The starting design is an antibody Fv that sits against a largely helical surface of a DUF1330 domain-containing protein from the Bacteroidota/Chlorobiota group. All structures and binding outcomes here are predictions, with no measurements behind them.

Target: MKNYIITQFIFLNEGKEEDFLQYEEAVLPLLKNHNGLLRWRIRPDKENIIHPAGDEQPFEIHIVYFDSKDDFLAYKNDPERLKHTGLAESAVKKIILIESEGTNRNEK

Starting design: VH: QVQLQQSGGGSVKPGGSLKLSCSASGFTVKSAYVSWVRQTPEKRLEWVASMIGPPVELYPDTVKGRFTISRDTVKNIVYLQMSSLRSEDTAMYYCVRNLDDHSYWGQGTTVTVSS VL: DVLLTQTPLSLPVSLGEQASISCRSSQSLLDYFGFTSLEWYLQKPGQSPKLLIYKVSNRASGVPDRFSGSGSGTDFTLKISRVEAEDLGIYYCFQSKAIPFTFGGGTKLEIK

Computed backbone of the complex, before any changes:
Amino acid sequence: MKNYIITQFIFLNEGKEEDFLQYEEAVLPLLKNHNGLLRWRIRPDKENIIHPAGDEQPFEIHIVYFDSKDDFLAYKNDPERLKHTGLAESAVKKIILIESEGTNRNEK
Amino acid sequence: QVQLQQSGGGSVKPGGSLKLSCSASGFTVKSAYVSWVRQTPEKRLEWVASMIGPPVELYPDTVKGRFTISRDTVKNIVYLQMSSLRSEDTAMYYCVRNLDDHSYWGQGTTVTVSS
Amino acid sequence: DVLLTQTPLSLPVSLGEQASISCRSSQSLLDYFGFTSLEWYLQKPGQSPKLLIYKVSNRASGVPDRFSGSGSGTDFTLKISRVEAEDLGIYYCFQSKAIPFTFGGGTKLEIK
């Protein structure tokens, strides 16, 4: 059972999609080194966002599970991830972040 | 209850070595995020080391190559090995465990480096 | 390196007055994940530092509600609505967005 959950709605600067995908290719594989699991990586179509009240559309939505807060902090501060921080900062316009805690019980 | 009990400080001459200990209770140090922070005689606080998971150790350039953070998971102790000590390393050293809304600091250990 | 500049360096107050301490960062403390990793600590005489505020505005466990944090990006403020004798000491801001992690220079809260 995962104890710490990060949900991100990721909005990109115009024309930065390829740079962001390059960032993801480098850093998402590191999650497994820190007891992290990319549970959902969703790329919504504009047509499938039902209430787009003129607001910006997220490029991707991520839901990531970690066994603990310590594991998240280890991922966040991993030197291999930090090599790519500049690429993410240039590509990402904003993030809507939700952090939550899971139960320690197994599902089913 | 989380507690951090420190030991191992003292006085040394420049170029000397010391090993600081931080005995933890209330959590295991095996995969815990633990840091060392020092306070200079001028009361400035400086981060000097962090250990996150076994492969990840972080240091500022001012101590990189001279200080090493490590752990003993059987005794549940975090260490700071200090070598090539300089007078500017004179400080009160704290081990620290932060978890967002809680902060756990050891009582502090004095290190004095002087001729 | 991220420089945190605190003002004032010394803040004399009368008990019961409001106090306000500023922390300015040389770069934005908003990270990729959407956190702003800015904390406030109080060190009372003869004690270890104690966490007051984390993530800009959240009070740590057991911290009285007369303490409040605010700010965003590069500018942050700690307020004490009614200073009590137990609040005297040195206040530090701290950032853990960028390595090396850094503290502000401190603000000494003392009796006027």

Numbering runs sequentially along each chain. Heavy-chain Y33 and I52 cover target L73, while heavy-chain R97 and D100 form salt bridges with target D70 and K69. Light-chain Y32, F33 and F35 lie across a mostly hydrophobic patch, and light-chain D31 and K97 pair with target K76 and E89. This design is the first template, the running best against which each mutant is compared.

## Mutant 1

With heavy-chain S31T, the binder is predicted to hold the target about as firmly. Serine and threonine both merely graze target D70, so the added methyl group apparently finds little to do. The template stands.

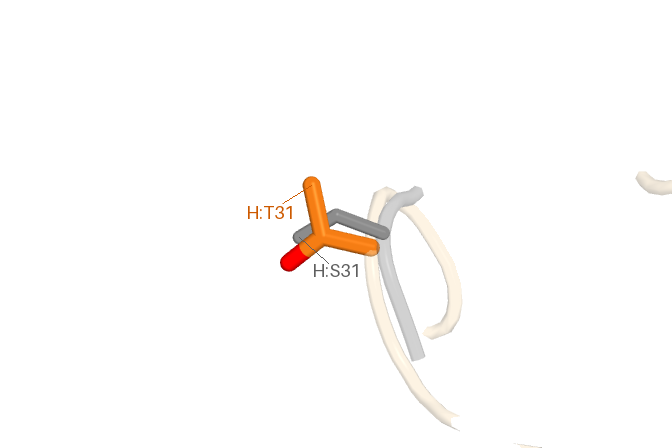
Heavy-chain S31T, old side chain gray and new orange, with no target residue (blue in close-ups) near enough to draw. In every panel, a dashed line is a polar contact in that particular model; the text follows the consensus of the predictions, so the two can differ.

## Mutant 2

Heavy-chain P55R is classified by prediction as strongly affinity-enhancing. Proline makes no lasting contact, whereas arginine lies against target N33 and H34 and hydrogen-bonds to the N33 backbone. The gain may come from reaching this polar patch, from freeing the loop of a proline, or both. This mutant becomes the template.

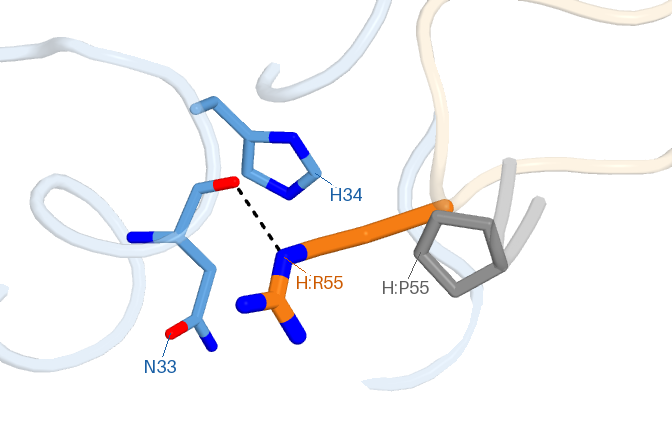
Heavy-chain P55R beside target N33 and H34.

## Mutant 3

Heavy-chain Y33F with light-chain F33Y and S37E is an affinity-enhancing change in the modelled complex. Light-chain E37 forms a salt bridge with target K76, which serine only brushed. Light-chain Y33 keeps target F72 and K76 but exchanges Y75 and R81 for strand residues Q8 and L97. Heavy-chain F33 preserves the contact with target L73 and the backbone hydrogen bond to D70, although light-chain K55 loses its bridge to target E99.

The new charge pair plausibly helps, but its share cannot be separated. All three replacements enter the template.

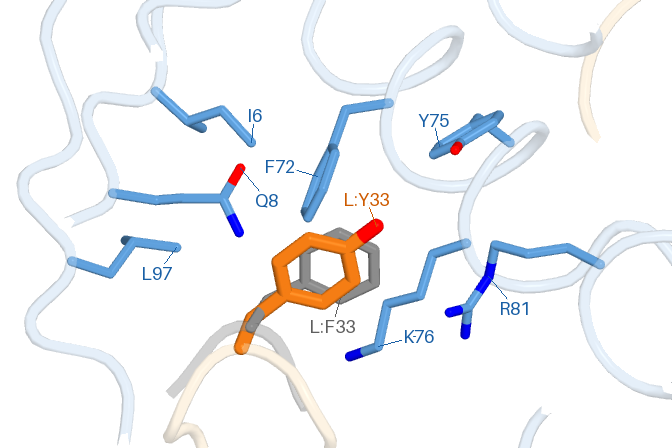
Light-chain F33Y among target Q8, F72, K76 and L97.

## Mutant 4

With heavy-chain T28S and light-chain Y32F and E37Y, the binder is expected to hold far less firmly. Heavy-chain position 28 has no stable contact either way, and light-chain F32 keeps tyrosine's partners while adding target F20. Light-chain Y37 rests against target K76 but cannot balance its charge, and light-chain D31 also lets go. Losing both bridges to this lysine is a likely cause. The template is kept.

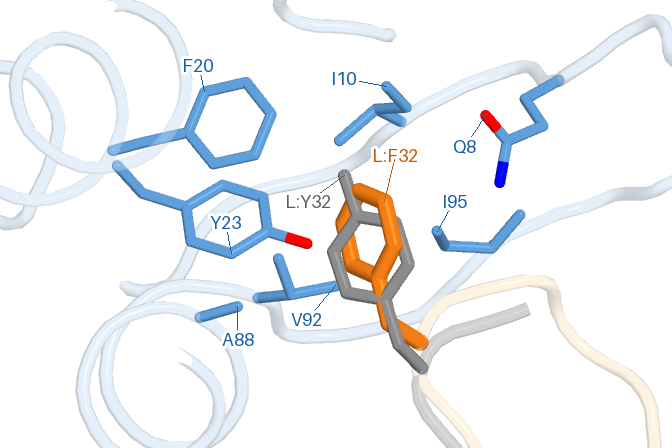
Light-chain Y32F near target F20, Y23, A88, V92 and I95.

## Mutant 5

Light-chain I99L is computed to be affinity-neutral. Isoleucine skims target N77 and L82; leucine settles against L82 without evident benefit. The template retains isoleucine.

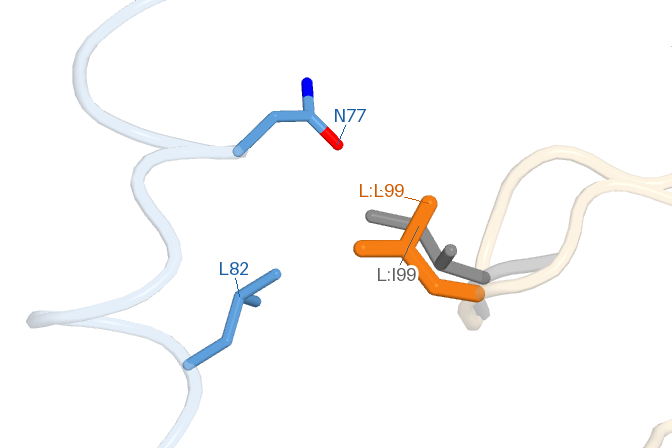
Light-chain I99L beside target N77 and L82.

## Mutant 6

Heavy-chain F33D with light-chain F35I is predicted to be a strongly affinity-reducing change. In the template, the heavy-chain ring covers target L73, and the light-chain ring meets F72, L97 and E99. The mutant cannot be placed reliably, so its contacts are unknown. Aspartate may be poorly suited beside hydrophobic L73 and acidic D70. The pair is rejected.

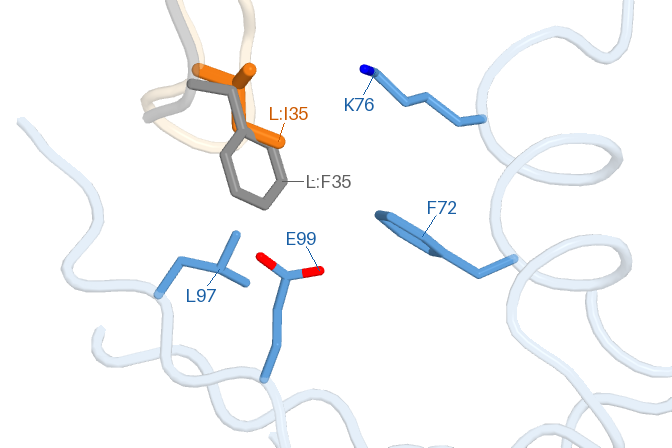
Light-chain F35I with target F72, K76, L97 and E99.

## Mutant 7

With heavy-chain P54K and light-chain F35I, the modelled binder holds the target more firmly. Lysine brushes target K32, N33 and N35, where proline had no regular partner. Isoleucine keeps target L97 but gives up F72 and E99, and light-chain K55 regains its bridge to E99. Neither replacement can claim the gain alone, and both enter the template. Since isoleucine is tolerated here, heavy-chain F33D looks the likelier liability in mutant 6.

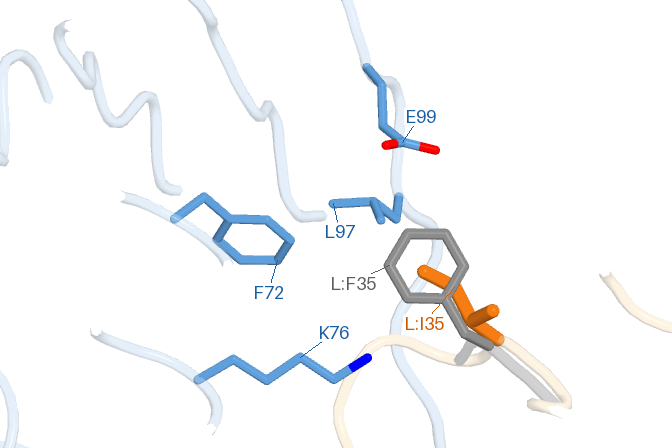
Light-chain F35I near target F72, K76, L97 and E99.

## Mutant 8

The predicted class of heavy-chain V56L is affinity-neutral. Leucine keeps target A74 and D78 and adds N77, while heavy-chain R55 slips off target H34. These small shifts may cancel. Valine stays.

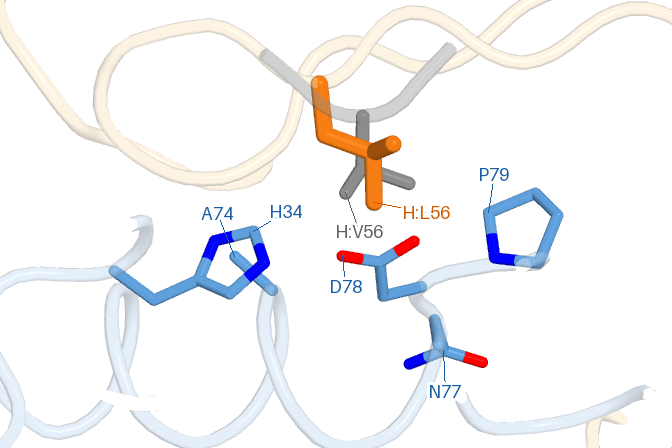
Heavy-chain V56L beside target A74, N77 and D78.

## Mutant 9

In the computed complex, light-chain Y33R is an affinity-reducing change. Tyrosine spans target Q8, F72, K76, R81 and L97; arginine rests only on I95. Light-chain D31 also loses its bridge to K76, although light-chain Y32 gains hydrogen bonds to target Y23 and R81. A hydrophobic site bordered by positive charges probably suits an aromatic ring better than another cation. The template stands.

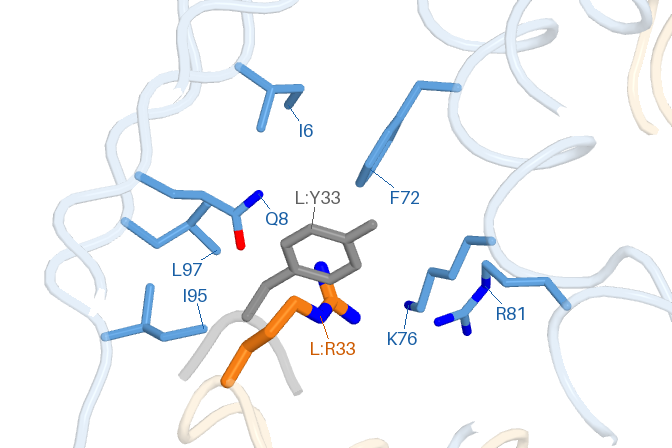
Light-chain Y33R among target F72, K76, R81 and I95.

## Mutant 10

With heavy-chain R55N and L58I, the binder is expected to hold about as firmly. Isoleucine meets target P79 as leucine does, while asparagine only grazes arginine's partners, target N33 and H34. Arginine's length and charge may therefore be dispensable. Neither replacement is adopted.

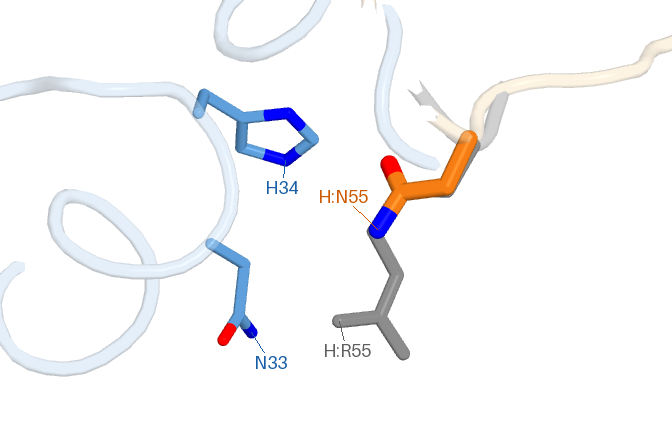
Heavy-chain R55N beside target N33 and H34.

## Mutant 11

Heavy-chain F33Y with R55L is classed as affinity-reducing in the prediction. Tyrosine reproduces phenylalanine's contacts with target D70 and L73. Leucine keeps target N33 but loses H34. Together with the asparagine result, this suggests a preference for polarity at heavy-chain position 55, though the added tyrosine hydroxyl could also matter. The template is unchanged.

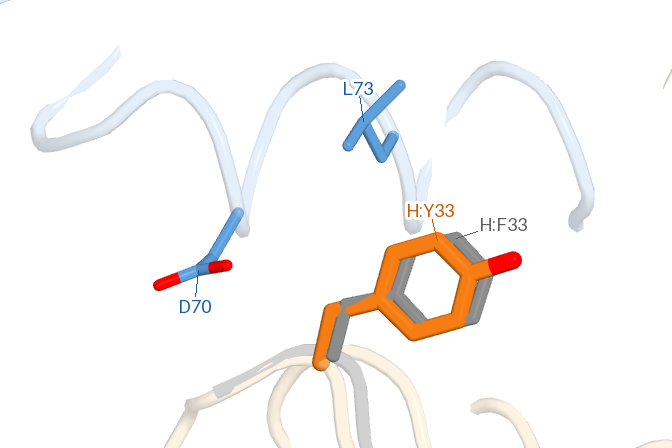
Heavy-chain F33Y beside target D70 and L73.

## Mutant 12

Heavy-chain S31G is an affinity-neutral change in the modelled complex. Serine skims target D70 and D71, and glycine only D70. As with threonine earlier, this peripheral side chain seems to matter little. Serine remains.

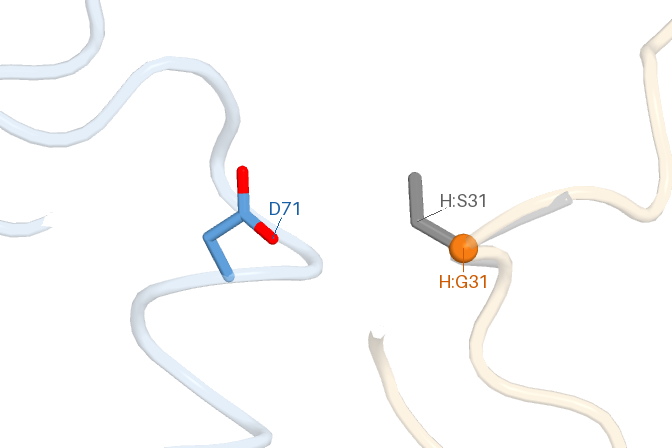
Heavy-chain S31G near target D71.

## Mutant 13

With light-chain Y33R and G34A, the binder is predicted to hold far less firmly. Arginine keeps target L97 but loses tyrosine's broad fit and brings its charge near target K76 and R81. The bridge from light-chain D31 breaks again. Alanine loses glycine's faint contact with target I95. The penalty exceeds that of Y33R alone, perhaps because glycine lets the loop adjust. Both replacements are discarded.

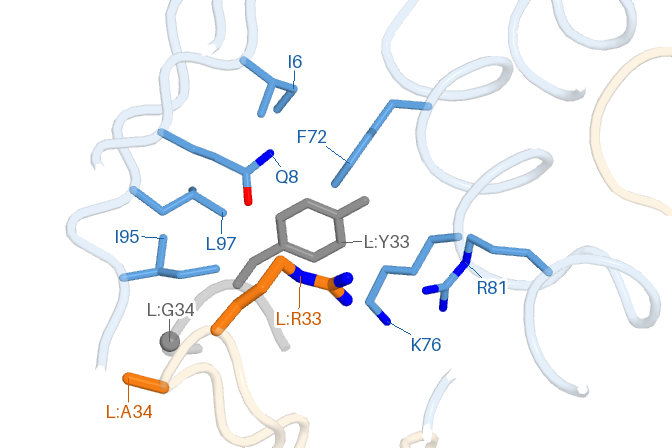
Light-chain Y33R and G34A near target K76, R81, I95 and L97.

## Mutant 14

Heavy-chain V56I and L58Y with light-chain Y33L are computed to be strongly affinity-reducing. Heavy-chain position 56 moves from target A74 and D78 to P79, while Y58 keeps P79 and hydrogen-bonds to the target N77 backbone. Light-chain L33 retains target F72, K76 and R81 but loses L97. The whole binder shifts, pulling heavy-chain F33 and I52 off target L73. That displacement may explain the loss, but cannot be assigned to one replacement. The template stands.

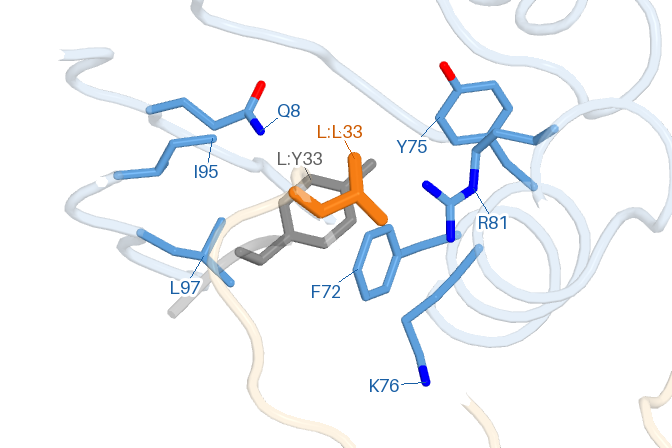
Light-chain Y33L among target Q8, F72, K76 and R81.

## Mutant 15

In the predicted complex, heavy-chain G53M and V56R with light-chain I35E make a strongly affinity-reducing change. Methionine, like glycine, makes only glancing contacts. Arginine turns valine's contact with target D78 into a salt bridge, but heavy-chain I52 loses target L73 and N77. Glutamate gives up target L97 and sits near acidic E99. Repulsion and lost packing probably outweigh the new bridge. None is retained.

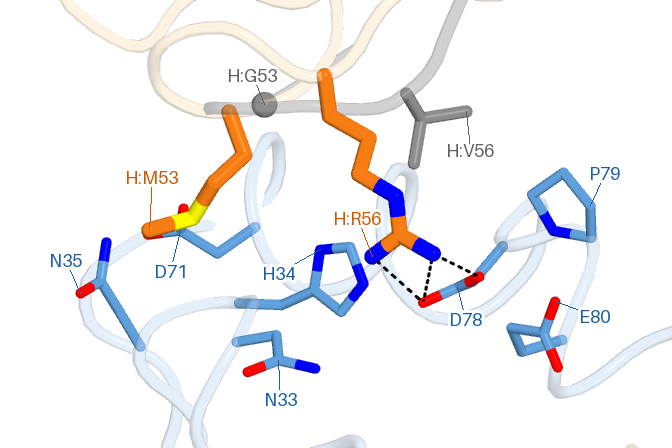
Heavy-chain V56R and G53M near target N33, H34, D71 and D78.

## Mutant 16

With heavy-chain S31R and L58P and light-chain Y32F, the binder is expected to hold far less firmly. In the template, these positions respectively graze target D70 and D71, meet P79, and cover the patch around Y23 and V92. No dependable arrangement emerges for the mutant, so contacts cannot explain the result. The template is kept.

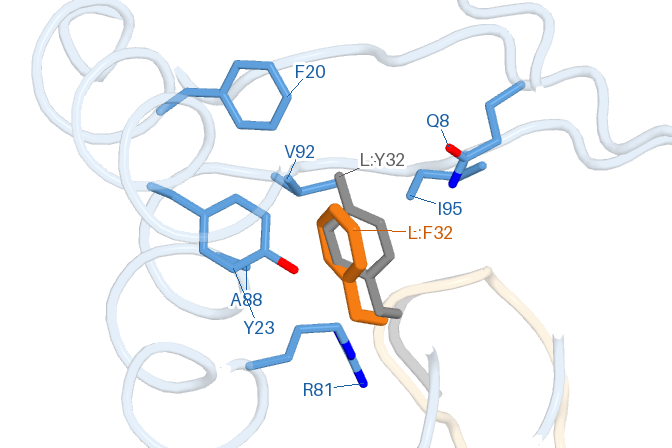
Light-chain Y32F with target Y23, A88, V92 and I95.

## The resulting design

Mutant 7 is the best overall, with predicted binding far better than the start. It carries heavy-chain Y33F, P54K and P55R and light-chain F33Y, F35I and S37E.

Final design: VH: QVQLQQSGGGSVKPGGSLKLSCSASGFTVKSAFVSWVRQTPEKRLEWVASMIGKRVELYPDTVKGRFTISRDTVKNIVYLQMSSLRSEDTAMYYCVRNLDDHSYWGQGTTVTVSS VL: DVLLTQTPLSLPVSLGEQASISCRSSQSLLDYYGITELEWYLQKPGQSPKLLIYKVSNRASGVPDRFSGSGSGTDFTLKISRVEAEDLGIYYCFQSKAIPFTFGGGTKLEIK

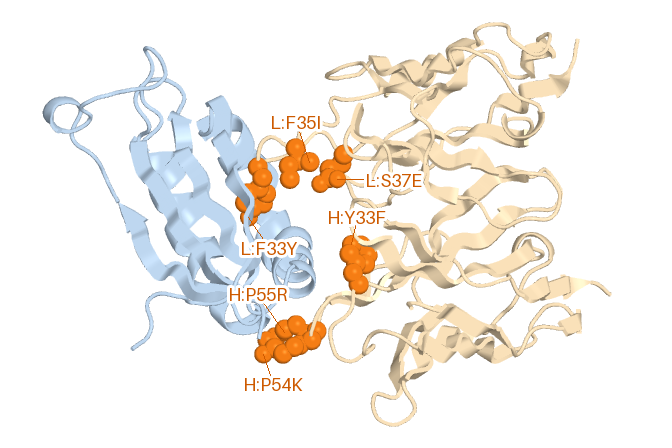
The final complex, target pale blue and binder pale orange, with side chains that differ from the start as orange spheres.

The predictions favor hydrophobic contacts framed by complementary charges. On the heavy chain, aromatic F33 and aliphatic I52 cover target L73, a polar residue at position 55 faces target N33 and H34, and R97 and D100 pair with target D70 and K69. On the light chain, Y32 covers the patch around target Y23, Y33 spans target F72 and L97, and isoleucine suffices at position 35. Acidic light-chain D31 and E37 both engage target K76, while K55 and K97 pair with target E99 and E89.

The predictions disfavor arginine at light-chain position 33. On the less direct evidence of combined replacements, they also disfavor acids at heavy-chain position 33 or light-chain position 35, and changes that uncover target L73 or leave target K76 without its acidic partners.